# Fitting a nanobody to a protocadherin

A single arginine stands out on this binding site, sitting in a loop near an aspartate on a surface otherwise rich in valines. The target is protocadherin gamma-A8-like from Percomorphaceae, possibly just one domain of it, and the binder is a 114-residue nanobody.

Target sequence: MVAEMVPRSADVGYLVTKVVAVDVDSGQNAWLSYKLQKATDRALFEVGLQNGEIRTIRQVTDKDAVKQRLTVVVEDNGQPSRSATVIVNVAVADSFPEVLSEFSDFPHE

Starting nanobody: QVQLVESGGGLVQAGGSLRLSCAASGSISSSLIAGWYRQAPGKQRELVAAIILGDRINYADSVKGRFTLSRDNAKNTVYLQMNSLKPEDTAVYYCNVKGVREYWGQGTQVTVSS

Modelled complex:
Amino acid sequence: MVAEMVPRSADVGYLVTKVVAVDVDSGQNAWLSYKLQKATDRALFEVGLQNGEIRTIRQVTDKDAVKQRLTVVVEDNGQPSRSATVIVNVAVADSFPEVLSEFSDFPHE
Amino acid sequence: QVQLVESGGGLVQAGGSLRLSCAASGSISSSLIAGWYRQAPGKQRELVAAIILGDRINYADSVKGRFTLSRDNAKNTVYLQMNSLKPEDTAVYYCNVKGVREYWGQGTQVTVSS
Repeated sequence: MVAEMVPRSADVGYLVTKVVAVDVDSGQNAWLSYKLQKATDRALFEVGLQNGEIRTIRQVTDKDAVKQRLTVVVEDNGQPSRSATVIVNVAVADSFPEVLSEFSDFPHE
Repeated sequence: QVQLVESGGGLVQAGGSLRLSCAASGSISSSLIAGWYRQAPGKQRELVAAIILGDRINYADSVKGRFTLSRDNAKNTVYLQMNSLKPEDTAVYYCNVKGVREYWGQGTQVTVSS
């Protein structure tokens, strides 16, 4: 299991990761939208509706859990519309030892 | 980490068939897009076929009706069945998986002789 890292010193708006967009070079026009379905702390992260960018929306503090789990719903504009979910595991930490300790037991998706 | 290993490339006569396989070292069930790209000498890499949101398959116009993309989640493998091959299909074919992170294989050469 791969986890994304957010240092506690990160500025608000820190780019955690980007959930994949459709390859525009294909000549295929699948519009994808991205929404945060679930989160350990919904007030900490947001997902860009059209670009899939996951960013912090407030300053991280010592009280935030190191282990943050996000569920992102991705939906296309087809008829019928198709959707899928992806789990994003995020470590909020100041150092590698803390991150390694928290994610050593993450299950596979 | 997901590592992608392509196989099944080679030399084939025009009109022939090849089946490419892409084995993943981790689960691809969490991927949103899995598929194949190709790059011919002196050309830009182009999409060949992709499974989007686990269900919808997009093909490049140049391969529609000849190529079939499939996925076996139990084996963590993506397949590209290439039929009615043409010399213009000659390229290095790359497996690609996208989701939270993007992964690429090292590529497998497909050469179609006339």

All structures here, and all verdicts on whether an edit strengthens, weakens or maintains binding, come from computation rather than measurement. Each design edits the best one so far, called the baseline, and is compared with it. Edits are always to the binder, and numbering is sequential along each chain, with no antibody scheme.

## CDR3 and the target's backbone

What happens with Y59N and V100D together? Binder Y59, in CDR2, has no stable contact, while V100, in CDR3, rests against target E4 and V88.

Result: Predicted affinity decreases, and the complex cannot be modelled reliably. An aspartate probably sits poorly between a glutamate and a valine, though Y59N may contribute.

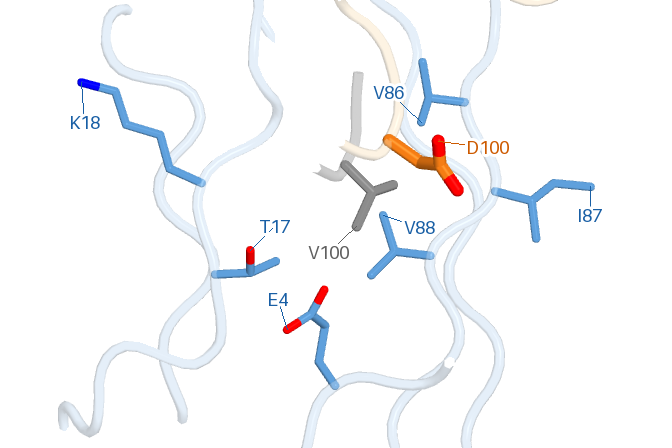
V100D near target E4 and V88, with the old side chain gray, the new one orange and target residues blue. Only one of the repeated predictions is pictured each time, with dashes for its possible hydrogen bonds; the text counts only contacts that most of the models share.

How does the pair K98R and G99R fare? Binder K98 leans on target V20, and G99 forms a backbone-to-backbone hydrogen bond with the same valine.

Result: The design ranks lower, with no dependable binding pose. Adjacent arginines may crowd a stretch where the two backbones come close.

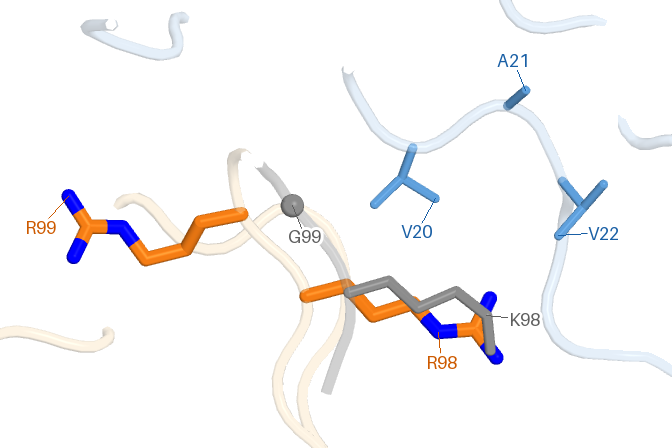
K98R and G99R beside target V20, A21 and V22.

## CDR2 and CDR1 around the target's arginine

What does L53G do? This CDR2 leucine nestles among target L32, V74, D76, R82 and A84.

Result: Predicted affinity decreases sharply, and the pose becomes uncertain. Glycine leaves nothing to cover this partly hydrophobic patch, and may also loosen the loop.

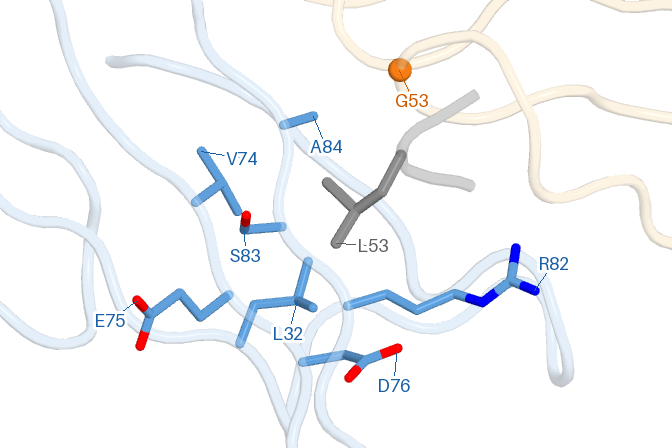
L53G among target L32, V74, D76, R82 and A84.

What about S29D, in CDR1? The serine makes no lasting contact with the target.

Result: The ranking is essentially unchanged, so the baseline stays. The aspartate finds no partner either, and binder V100 loses contact with target E4 at no evident cost.

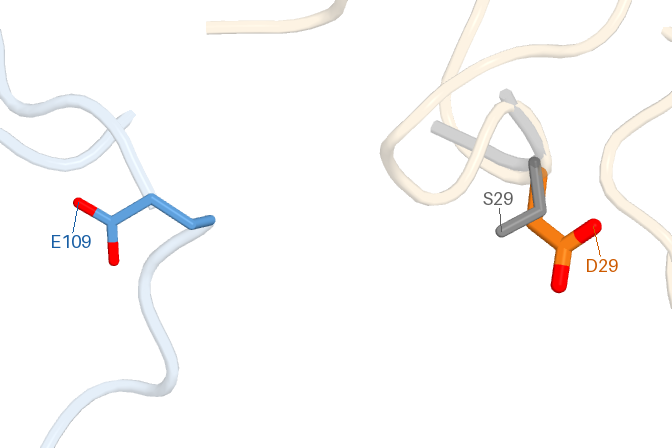
S29D, shown with target E109.

How does N58K play out? Binder N58, in CDR2, has no consistent partner on the target.

Result: Predicted affinity increases, and N58K joins the baseline. The pose shifts, and the lysine lies against target W31. Its long hydrocarbon stem suits an aromatic ring, although the repositioning may matter as much.

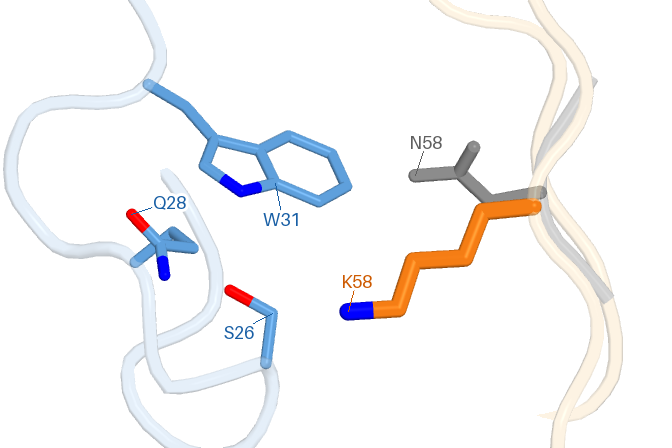
N58K near target S26, Q28 and W31.

What follows from R56S? In this pose, binder R56 rests on target W31 and forms a salt bridge with target D76.

Result: This one ranks lower. Serine only grazes target R82, and binder I33 moves from target V20 to V22. The likely cost is the arginine's reach and its charge pairing.

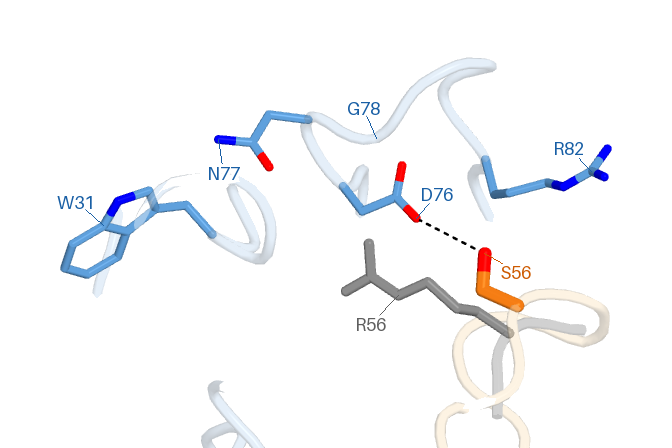
R56S with target W31, D76 and R82.

## The valine-rich middle of the site

What is the effect of G99A? It adds a methyl group where the binder's backbone hydrogen bonds to target V20.

Result: Predicted affinity decreases. The hydrogen bond survives, while binder R56 ends up near the like-charged target R82. Glycine may allow a backbone shape that alanine strains, but the contacts do not settle it.

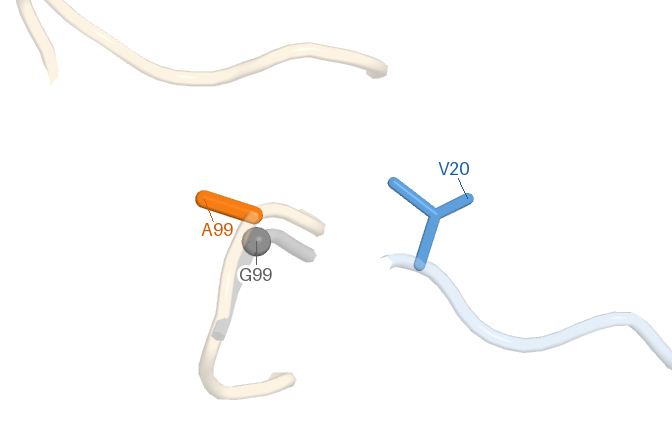
G99A next to target V20.

What happens with L32A? The binder's L32, in CDR1, sits against target V20, V74 and V86.

Result: The design ranks far lower and yields no trustworthy pose. Alanine is probably too short to fill the hydrophobic space among these valines.

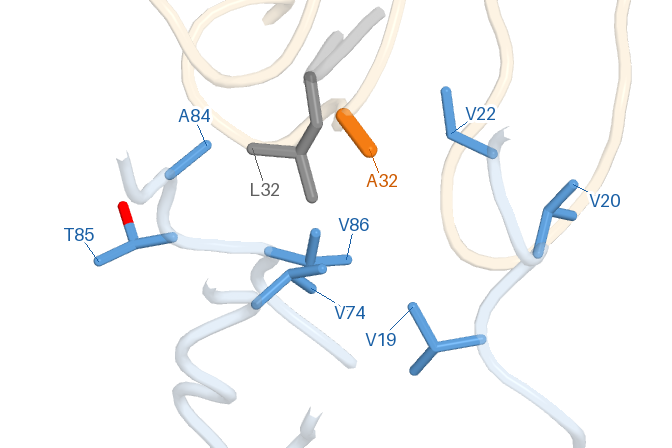
Binder L32A among target V20, V74 and V86.

How do I33T, A34L and G54R work together? Binder I33 touches target V20, while A34 and G54 have no regular contacts.

Result: Predicted affinity increases, and all three edits carry forward. T33 hydrogen bonds to the backbone of target A21, R54 does the same with target T85, and L34 stays out of contact. Binder L32 adds target A21 and A84, and binder Y37 bonds to target D23, though L53 leaves target L32. Satisfying exposed backbone groups plausibly helps, but no edit can be credited alone.

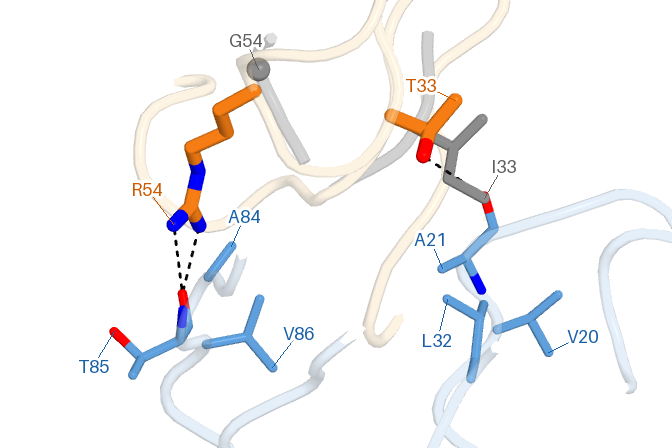
I33T and G54R with target A21 and T85.

What does G99H bring? The glycine's contact is still its backbone hydrogen bond to target V20.

Result: It ranks below the baseline. Histidine keeps the bond and reaches target M1 and V86. However, binder V100 trades target V86 for T17, and binder L32 loses target A84, suggesting that the side chain displaces its neighbours.

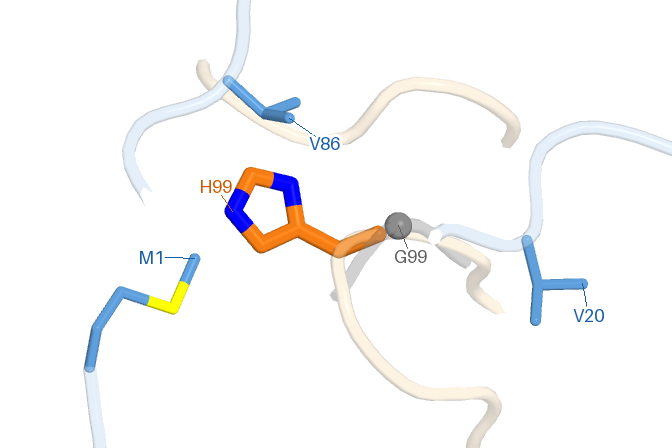
G99H with target M1, V20 and V86.

And G99N combined with Y103N? Binder G99 holds target V20 through its backbone, and Y103 just brushes target V2.

Result: Predicted affinity decreases. N99 retains the bond and meets target V86, binder V100 again swaps V86 for T17, and N103 has no stable contact. The echo of histidine suggests crowding at 99, though the lost tyrosine could also count.

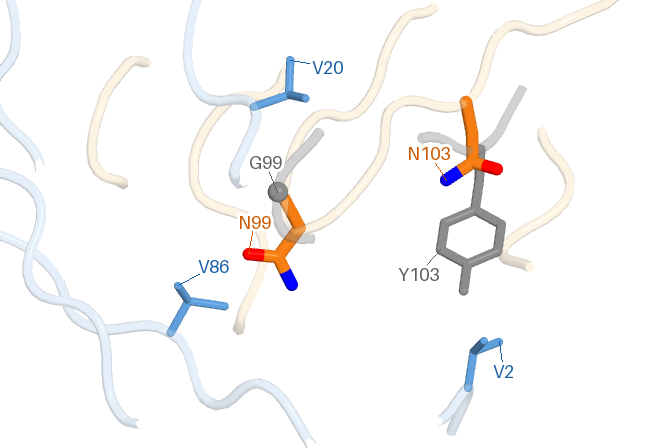
G99N and Y103N with target V2, V20 and V86.

What comes of S31N, T33A and K98R? Binder S31 skims target V86, and T33 bonds to the backbone of target A21. K98 lies along target V22 and D23, forming a salt bridge with the aspartate.

Result: The ranking falls steeply. N31 is out of contact, A33 touches target V22, and R98 covers target V20 and V22 without the salt bridge. Binder Y37 also loses target D23, and binder L32 loses target A84. The missing polar links probably matter, but the blame cannot be divided.

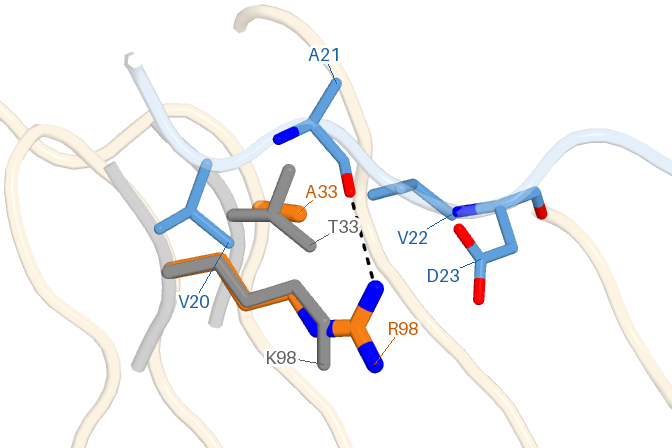
K98R and T33A beside target V20, A21, V22 and D23.

How do R56K and G99Y compare with the baseline? Binder R56 pairs with target D76 while lying near target R82, and G99 bonds to target V20.

Result: Predicted affinity decreases greatly. K56 keeps the charge but only grazes target R82. Y99 lies on target V86 and bonds to the backbone of I87, giving up V20. Binder K98 also loses its salt bridge to target D23, and L53 loses target A84. The tyrosine may push CDR3 out of place, with the lost D76 pairing adding to the cost.

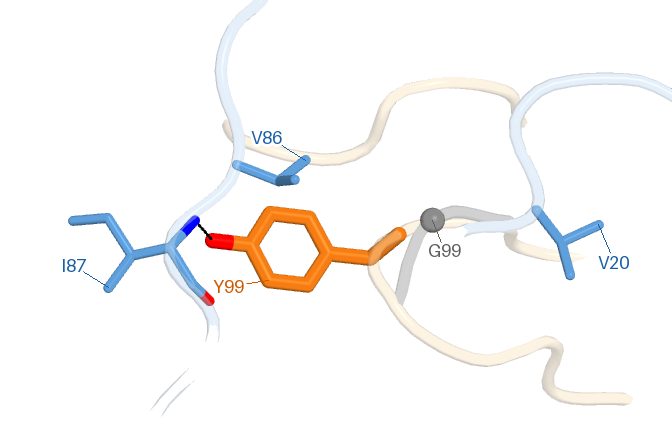
G99Y with target V20, V86 and I87.

## The hollow beside the arginine and its surroundings

What happens with S31F and L53W? Binder S31 makes slight contact with target V86, and L53 rests on target V74, D76 and A84.

Result: The design ranks higher and becomes the baseline. In a shifted pose, W53 spreads over target V24, L32, V74, E75, D76, R82, S83 and A84, and hydrogen bonds to the backbone of V22. Binder I52 gains target V24 and V100 gains E4 and T17, while binder L32 gives up A21, V74 and A84. F31 has no stable contact, so the broad tryptophan ring is the likelier cause, although the edits are not tested separately.

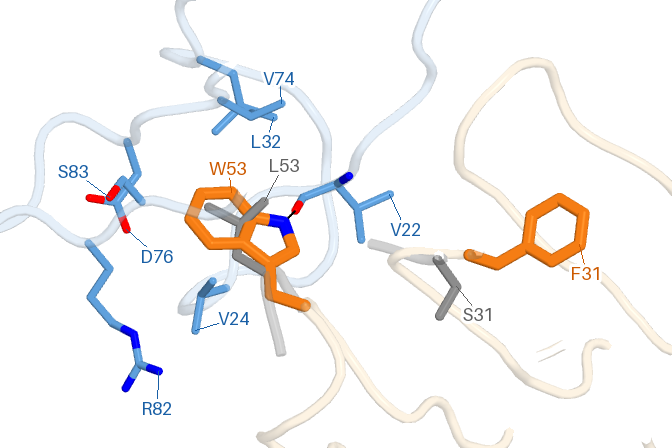
L53W and S31F, with target V22, V24, L32, V74, D76 and R82.

What do W53F and E102Q do? Binder W53 occupies that hollow and bonds to target V22, while E102 touches target V20.

Result: Predicted affinity decreases. F53 keeps target L32, V74, E75, R82 and S83 but loses the hydrogen bond, and Q102 drops out of contact. Binder I52 leaves target V24, while binder L32 and T33 regain A21 and Y37 regains D23. Phenylalanine's smaller ring and lack of an NH group may explain the decline, along with E102Q.

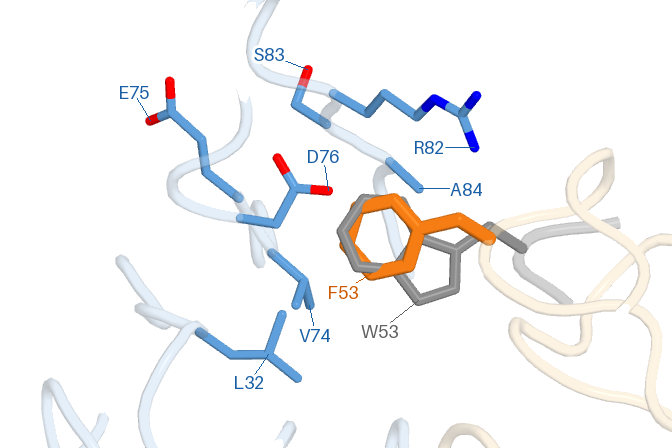
W53F among target L32, V74, E75, R82 and S83.

What about W53I with K98Y? The tryptophan spans the hollow from target V22 to R82, and binder K98 lies on target V20 and V22.

Result: This design ranks much lower. The pose moves, leaving I53 with only target L32, R82 and S83, and Y98 with V22. Binder L32 and R101 pick up contacts, but I52 loses target V24, R54 loses T85 and V100 loses T17. A small, branched side chain probably underfills the hollow, and the tyrosine may compound the problem.

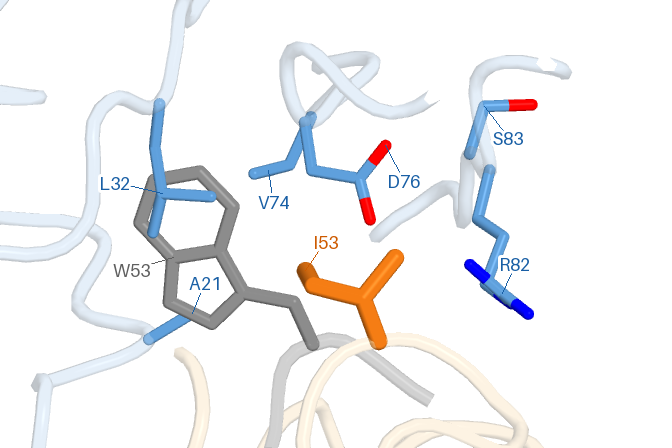
W53I near target L32, R82 and S83, with the old binder laid onto the new pose.

How do L32W, V100A and R101I fare? Binder L32 touches target V86, and V100 touches target E4, T17 and V88. R101 forms a salt bridge with E4 and a backbone-to-backbone bond with target K18.

Result: There is a large decrease in predicted affinity, and no convincing pose emerges. Added bulk at 32, reduced packing at 100 and a lost charge at 101 could each be responsible.

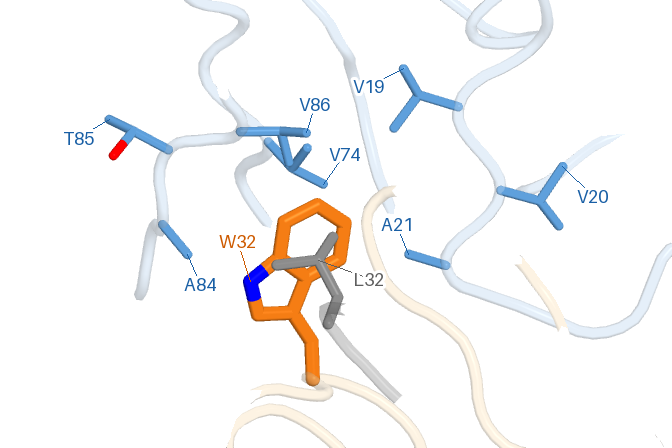
Binder L32W near target V20, V74 and V86.

What is the outcome of W53G and K58Y? Binder W53 fills the hollow, whereas K58 now only skims target D25, S26 and G27.

Result: The design ranks far below the baseline, without a reliable pose. Emptying the hollow is the probable cause, since glycine at 53 is also very costly by itself in the earlier L53G design.

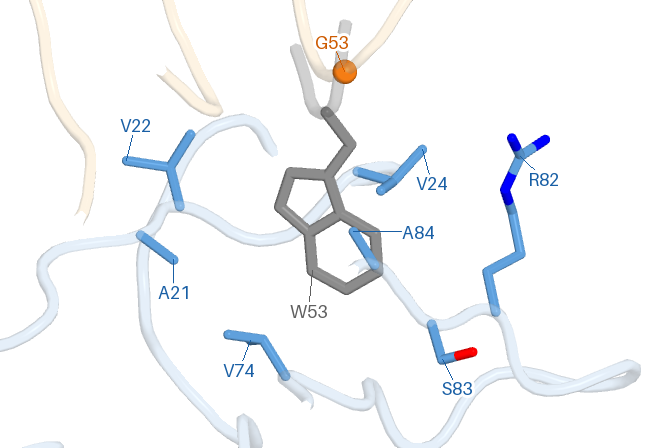
W53G near target V22, V24, V74 and R82, with the variant laid onto the earlier design's pose.

What does I52L change? The binder's isoleucine, next to the tryptophan, rests on target V22 and V24.

Result: Predicted affinity decreases steeply. L52 keeps only target V24. Binder W53 loses its hydrogen bond to V22 and its contacts with E75 and R82, while R54 gains a bond to the backbone of target S83. The two isomers differ just in branching, so isoleucine's shape appears to help seat the tryptophan.

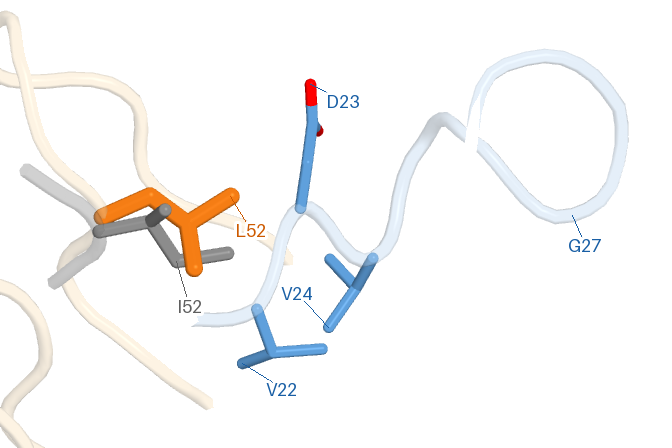
I52L beside target V22 and V24.

## What this target wants

The best design is the baseline reached with S31F and L53W, which also carries N58K, I33T, A34L and G54R. It ranks far higher than the start, and its interface is predicted with confidence.

Final nanobody: QVQLVESGGGLVQAGGSLRLSCAASGSISSFLTLGWYRQAPGKQRELVAAIIWRDRIKYADSVKGRFTLSRDNAKNTVYLQMNSLKPEDTAVYYCNVKGVREYWGQGTQVTVSS

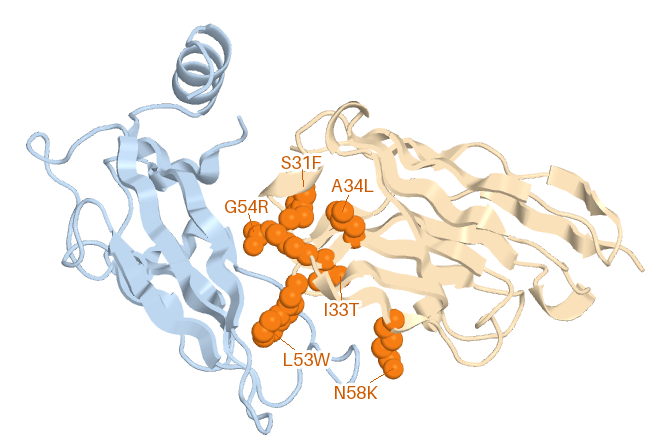
The final complex, with the target pale blue, the binder pale orange and side chains that differ from the start as orange spheres.

In CDR2, the predictions favor tryptophan at 53, filling the hollow by target V74 and R82 and bonding to the backbone of V22, with isoleucine beside it at 52. They also favor arginine at 56, whose acidic partner changes from target D76 to D25 as the design evolves. R54 reaches the backbone of target T85, though its benefit is never isolated. Lysine at 58 helps when introduced but ends up peripheral.

In CDR1, a medium-sized hydrophobic residue such as leucine suits position 32, against target V86. In CDR3, the predictions favor glycine at 99, backbone to backbone with target V20. Around it, K98 and E102 rest on that valine, V100 meets target V88, and R101 pairs with target E4. These four are changed only alongside other edits, so the case for each is less certain.

The things to avoid are a smaller residue at 53, leucine at 52, alanine at 32, shortening the arginine at 56, and any side chain tried at 99, even one that adds contacts.